Reshaping a nanobody against an archaeal DUF1801 protein

The surface covered by this nanobody combined a glutamate-rich helical face with a neighboring loop and the start of another helix. It belonged to the target, a DUF1801 domain-containing protein from Archaea. Every structure and effect on binding described here came from computation rather than experiment.

Target sequence: MNQGDSMKNESLLSIWIEAKEVIEPLCEGLPVLTDEPGDWRVETPSGRPFITLRIQKSHVGLYLLPMYYHPHIRPQSMDAYLKGKSTFRFVRTKPLPVDGIQDIIERARAMIGTY

Starting nanobody sequence: QVQLVESGGGPVEAGGSLRLSCAASGRNASSYVMAWFRQAPGKEREFLSVLSRKGSLLSIADSVKGRFTMSRDPAKITVYLQMNGLKPEDTAVYYCAATKYLIIDVMRSPSGYDDWGQGTQVTVSS

Co-folded model of the target and the binder:
């Protein structure tokens, strides 16, 4: 592994840490299935997926199942980060949209039990 | 936007230690990413260290790794720089900087930060 690969991993971990710090307080009381550096997964109380925050090859992915079933909860400010129906991708070259993340996680939490 | 005030600088002998503080104030100051930089006379600002909003280490310059330690208070409005084993080449004005919207590719560059303190002078005598 050369130094270039190590620098990429450090950068993605920084994004993951920052995103988790925003999201984790909003998930208080929910079951945590996985809690490892670069892989954090939260479920609803009934055991359905809620949030997955994972380091991928070139980005940090935020998978949010409530958004798949309730796309209206997504604020416009998050459109630039969207991939597909249920995933946001965060990269080293764009600002982490901390206000938008907080907004959509709060809205998604209100959807627990409706999907 | 936040207001930043550094303190704790001063003269110190080589091999000595100093602890710098930077107090942030303003709306949502606890939600900002904060970093330390320094600027020696005639040189550009040099990155030292950056912590996450909750105080996790995101990056530290190799030139000070093992000697300098950055930390953040529990209320998240103050960051510290503990400097040990000081050398004359550490003589500089030390600045804290902050941003709400961090871009990782520029977290080690002054351009990555929107708010700056006035600086505090550290002078290391030989």
């Amino acid at each position: 592994m050369n130094q270039g690969d190590s620098m990429k991993n450090e950068s993605l971990l920084s994004i993951w840490i920052e995103a988790k710090e925003v999201i984790e307080p909003l998930c208080e009381g929910l079951p945590v299935l996985t809690d490892e550096p670069g892989d954090w997964r939260v479920e609803t109380p009934s055991g359905r997926p809620f949030i997955t925050l994972r380091i991928q090859k070139s980005h940090v992915g935020l998978y949010l199942l409530p958004m798949y079933y309730h796309p209206h909860i997504r604020p416009q400010s998050m459109d630039a980060y969207l991939k597909g129906k249920s995933t946001f991708r965060f990269v080293r070259t764009k600002p982490l949209p901390v206000d938008g993340i907080q907004d959509i996680i709060e809205r998604a939490r209100a959807m627990i039990g409706t999907y | 936007q936040v207001q930043l005030v550094e303190s704790g600088g001063g003269p110190v002998e080589a091999g000595g230690s100093l602890r710098l503080s930077c107090a942030a104030s303003g709306r949502n100051a606890s939600s900002y990413v904060m970093a330390w930089f320094r600027q020696a006379p005639g040189k550009e600002r040099e990155f030292l260290s950056v912590l996450s909003r909750k105080g996790s280490l995101l990056s530290i310059a190799d030139s000070v790794k093992g000697r300098f330690t950055m930390s953040r208070d529990p209320a998240k409005i103050t960051v510290y720089l503990q400097m040990n084993g000081l050398k004359p080449e550490d003589t500089a004005v030390y600045y804290c900087a902050a941003t709400k919207y961090l871009i990782i590719d520029v977290m080690r560059s002054p351009s990555g930060y929107d708010d700056w303190g006035q600086g505090t002078q550290v002078t290391v005598s030989s």

The binder's CDR2 lay against target S14, I17, E18 and E21, while CDR3 followed the target loop from R92 to L96 and reached S11, I15 and D99. Nanobody residues are numbered sequentially, not by an antibody scheme. Each trial edited the best design so far, called the reference, and was compared with it.

Trial 1 made the edit L58Q in CDR2, where leucine rested against target S14, I17 and E18. Per the model, it probably impaired recognition of the target severely. No reliable pose emerged, so new contacts could not be read. Losing a nonpolar contact with the helix may have been responsible.

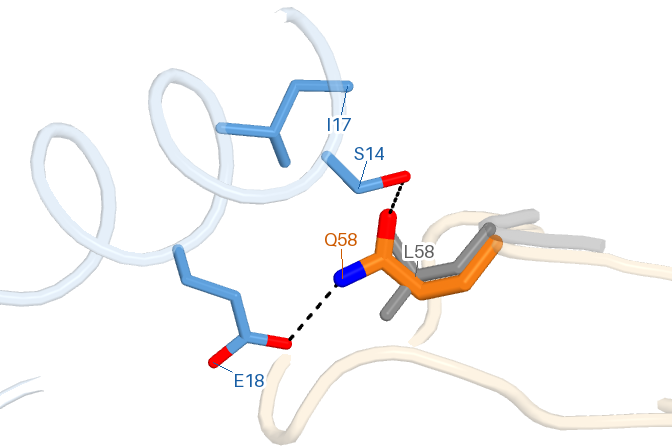
L58Q beside target S14, I17 and E18, with the old side chain gray, the new one orange and target residues blue. Throughout, dashed lines are the polar contacts of just the one model drawn; the text follows the consensus of the predictions, so the two can differ.

Trial 2 combined L58D, at the same helix contact, with Y101L, which replaced a CDR3 tyrosine hydrogen-bonded to target D99. Checked in silico, the pair looked like a large downgrade, with no dependable placement. Aspartate near target E18 could have been repelled, but neither edit was isolated.

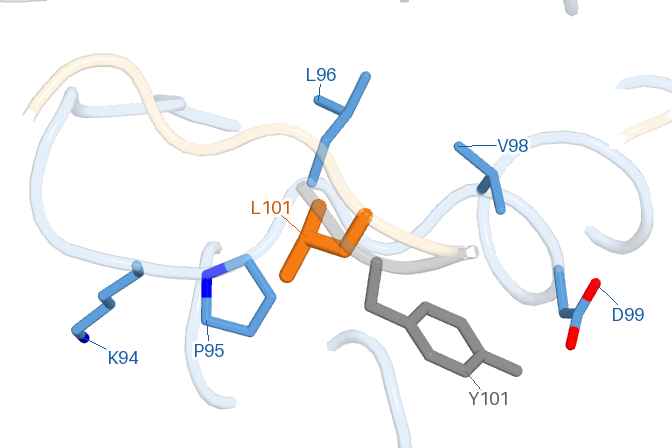
Y101L, overlaid on the reference pose, near target P95, V98 and D99.

Trial 3 introduced D105W in CDR3. The aspartate lay against target R92, forming both a salt bridge and a backbone hydrogen bond with it. In the prediction, tryptophan rendered the binder far less sticky, and its position was uncertain. The ring may have been too bulky, and it could not pair with the arginine's charge.

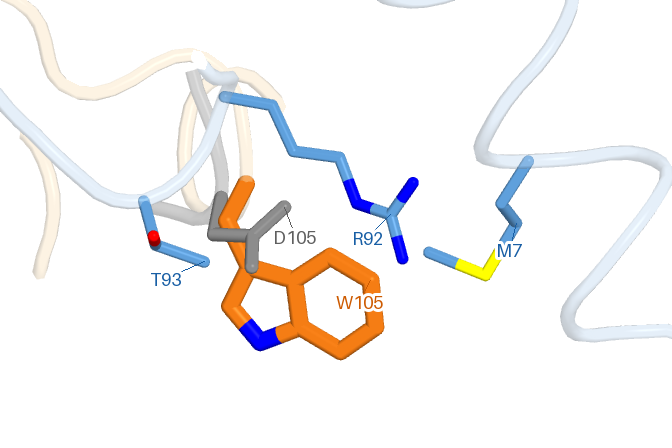
D105W near target M7, R92 and T93.

Trial 4 paired L58Q with I104Y. Binder L58 touched the target helix, while I104, in CDR3, nestled among target S11, S14, I15 and R92 and bonded to the R92 backbone. The computed verdict was beneficial, and this variant became the reference.

Y104 kept the backbone bond, reached target L96 and added hydrogen bonds to target S11 and E18, while Q58 bonded to target S14. Elsewhere, binder S59 gained target E10, and binder K100 and Y101 lost their bonds to target D99. Since L58Q alone had fared badly, tyrosine probably drove the gain, its ring filling the site and its hydroxyl reaching the glutamate.

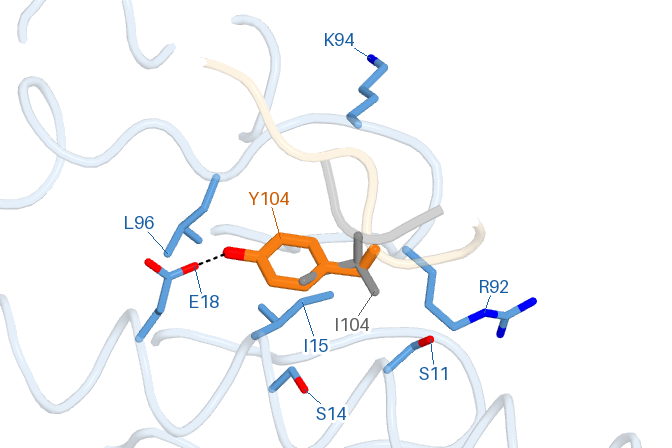
I104Y among target S11, S14, I15, E18, R92 and L96.

Trial 5 combined K54A with Y101F. The CDR2 lysine touched target E21 and bonded to its backbone, and the tyrosine now leaned on target P95. Applied to the reference, the pair was predicted to be roughly binding-neutral and was not kept. A54 still touched E21 and F101 still touched P95, suggesting that neither the lysine's charge nor the tyrosine's hydroxyl was essential here.

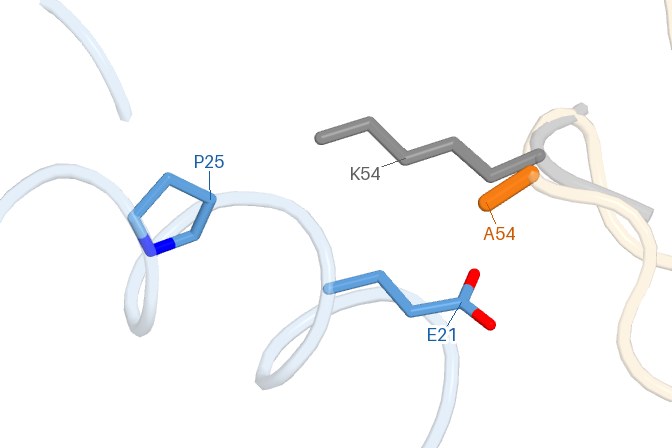
K54A beside target E21 and P25.

Trial 6 made the edit Y101N, again replacing the ring against target P95. According to the model, recognition probably stayed about the same, and the reference stood. Asparagine preserved the proline contact, although binder Y104 lost touch with target L96. This position apparently did not need an aromatic ring.

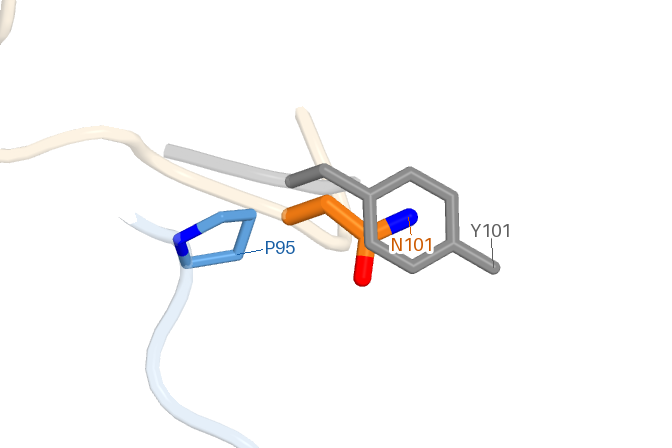
Y101N beside target P95.

Trial 7 introduced V33T in CDR1, where valine only grazed target E18. In silico, this looked like a major downgrade, and the complex could not be placed reliably. So faint a contact did not explain the result; the valine may instead have supported the binder's own loops.

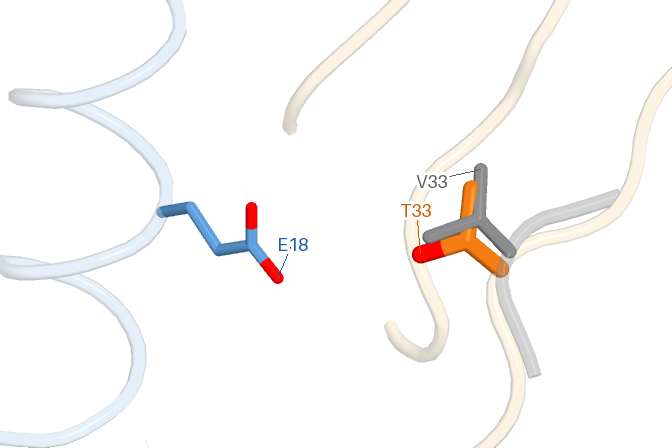
V33T near target E18.

Trial 8 combined R53M in CDR2 with R108I in CDR3. These arginines formed salt bridges with target E18 and E10, respectively. The modelled binder became much less sticky and had no trustworthy pose. Removing two positive charges facing an acidic helix was a plausible cause, though their shares could not be separated.

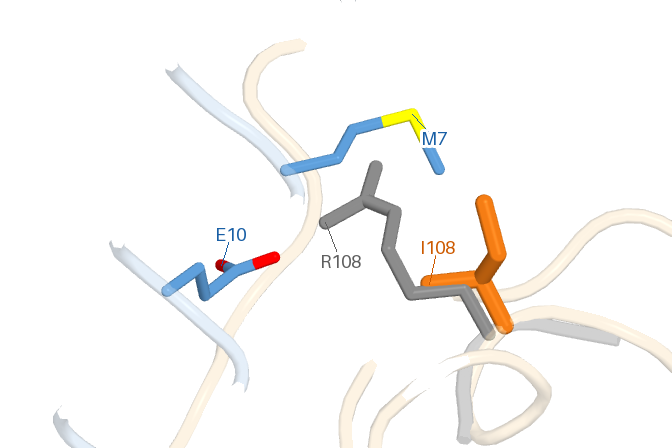
R108I, overlaid on the reference pose, near target M7 and E10.

Trial 9 paired I103Y with R108H. The CDR3 isoleucine lay along target T93, K94 and P95, and the arginine paired with target E10. The predicted verdict was strongly detrimental, with the docking left unresolved. Tyrosine might have crowded the loop, or the shorter, mostly neutral histidine might have lost the salt bridge.

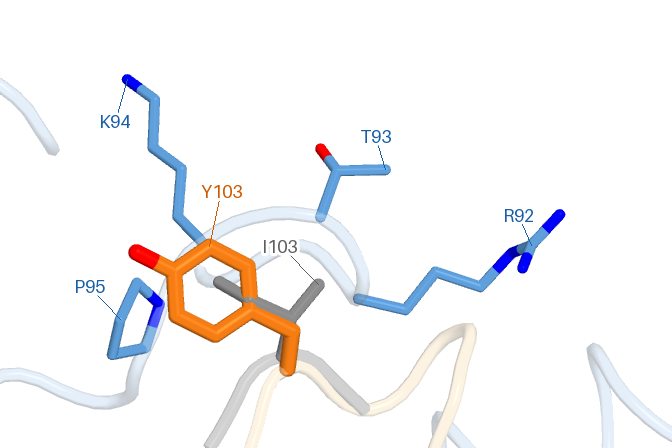
I103Y beside target R92, T93, K94 and P95.

Trial 10 made the edit Y104K, replacing the ring that touched target S11, S14, I15 and L96 and bonded to E18. Applied to the reference, it heavily disfavored predicted binding. Lysine kept the backbone bonds and formed a salt bridge with target E18 and a hydrogen bond to S14, but no longer reached L96. A charge pair apparently could not replace a broad ring in this partly nonpolar site.

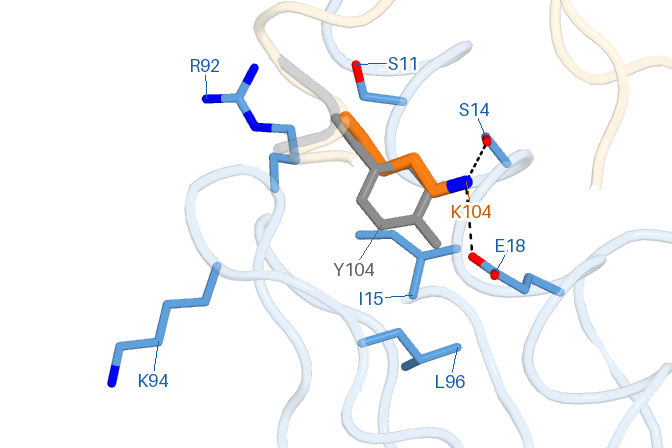
Y104K among target S11, S14, I15, E18, R92 and L96.

Trial 11 introduced K54D at the lysine lying against target E21. Per the model, recognition probably suffered greatly, and no credible pose remained. Because alanine had been tolerated in trial 5, repulsion between aspartate and E21 was a likelier cause than loss of the lysine.

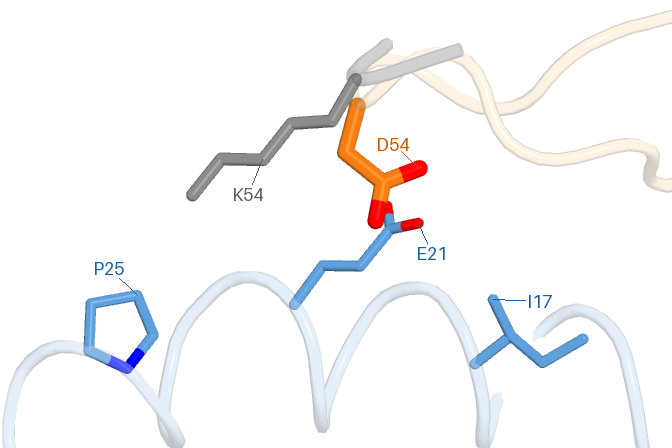
K54D, overlaid on the reference pose, near target I17, E21 and P25.

Trial 12 made the edit L102V in CDR3, where leucine only brushed target K94 and P95. The computational check pointed to a large downgrade. Valine brushed the same residues and L96, while binder S59 and M107 lost their close contacts with target E10. Local contacts explained little, but branching next to the backbone may have shifted CDR3.

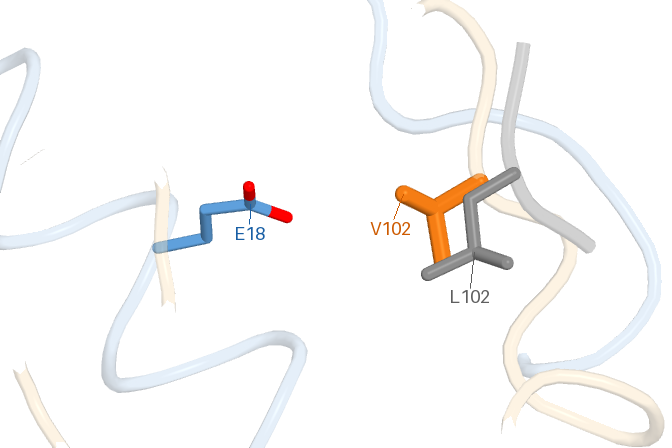
L102V with target E18.

Trial 13 introduced I103Q at the isoleucine along target T93, K94 and P95. In the prediction, it rendered the binder stickier, and the variant became the reference. Glutamine still touched T93 and K94 and added a hydrogen bond to the T93 backbone. Binder R53 settled against target E18 and V98, and Q58 bonded to E18, although binder D105 lost its salt bridge with target R92. A flexible amide probably suited the loop's exposed backbone.

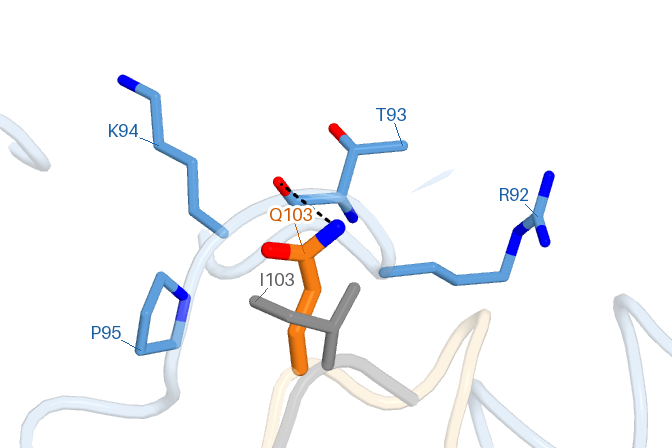
I103Q beside target R92, T93, K94 and P95.

Trial 14 combined K54H with D105E. The lysine contacted target E21, while the aspartate lay against target R92 and T93 and retained its backbone bond. The computed verdict was very detrimental, and the binding geometry was uncertain. Either the histidine ring or the longer acid could have fitted poorly.

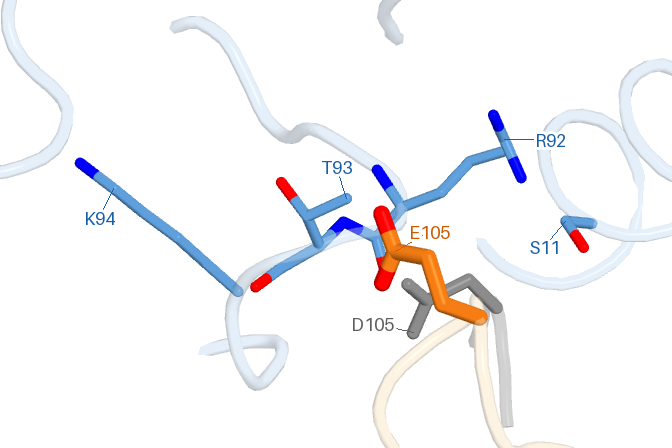
D105E, overlaid on the reference pose, near target S11, R92, T93 and K94.

Trial 15 paired Y101R with R108M. The tyrosine now touched target V98 and bonded to D99, while the arginine touched target M7 and paired with E10. Together the edits were predicted to disfavor binding sharply, leaving no reliable pose. Every variant lacking R108 had fared badly, which suggested that its salt bridge mattered, but each carried another edit.

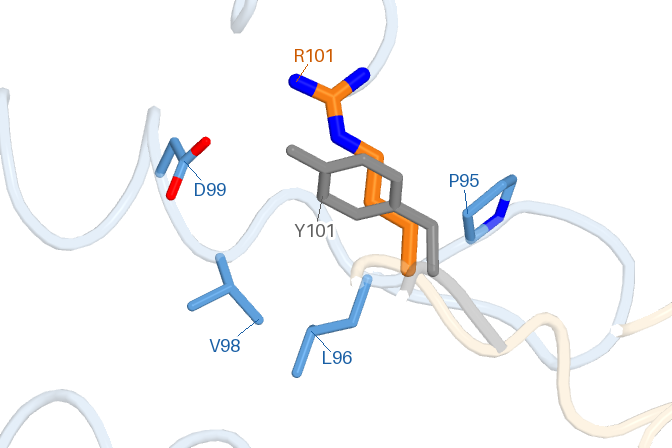
Y101R near target P95, L96, V98 and D99.

Trial 16 made the edit Q58L, exchanging a glutamine bonded to target S14 and E18 for the original leucine. Per the model, this probably enhanced recognition, and it became the reference. Leucine again covered target S14, I17 and E18, and binder S52 and Y104 drew against E18. As in trial 1, nonpolar contact seemed to serve this patch better than an amide.

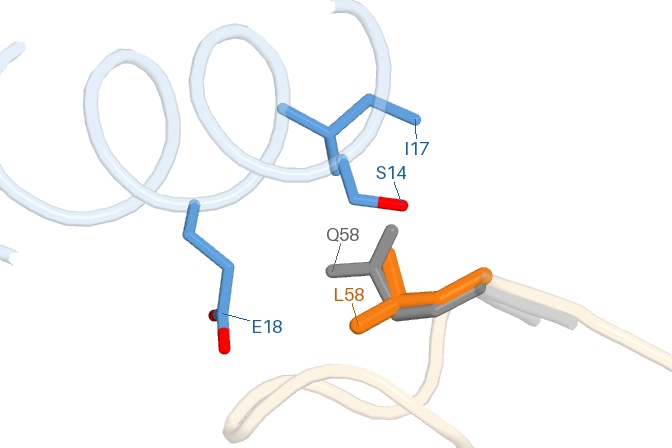
Q58L beside target S14, I17 and E18.

This design was the best overall. It differed from the start only by I103Q and I104Y, had a confidently modelled interface and was predicted to bind far better.

Final nanobody sequence: QVQLVESGGGPVEAGGSLRLSCAASGRNASSYVMAWFRQAPGKEREFLSVLSRKGSLLSIADSVKGRFTMSRDPAKITVYLQMNGLKPEDTAVYYCAATKYLQYDVMRSPSGYDDWGQGTQVTVSS

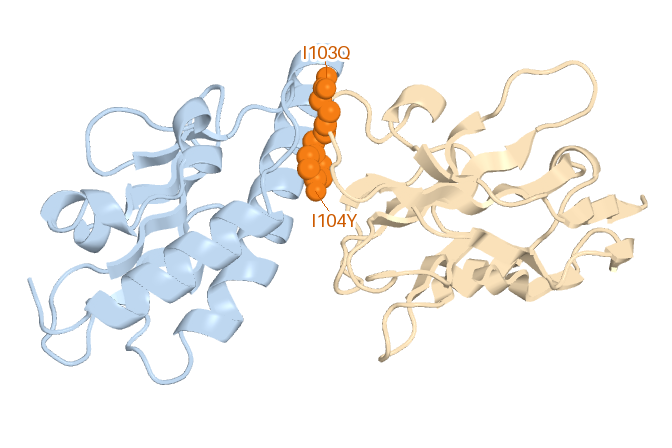
The final complex, with the target pale blue, the binder pale orange and side chains that differ from the start as orange spheres.

For this target, the predictions favored tyrosine at binder position 104, filling the space by target S11, S14, I15 and L96 while bonding to E18. They favored leucine at 58 over target I17, and glutamine at 103 to meet the T93 backbone. Binder L102 and D105 held the target loop through backbone bonds, and R53 and R108 paired with target E18 and E10, although neither arginine was tested alone.

Binder position 101 tolerated asparagine, and phenylalanine there was tolerated together with alanine at 54. The predictions argued against an acid at 54, lysine at 104, tryptophan at 105 and even the modest edits V33T and L102V, at binder positions whose side chains hardly met the target.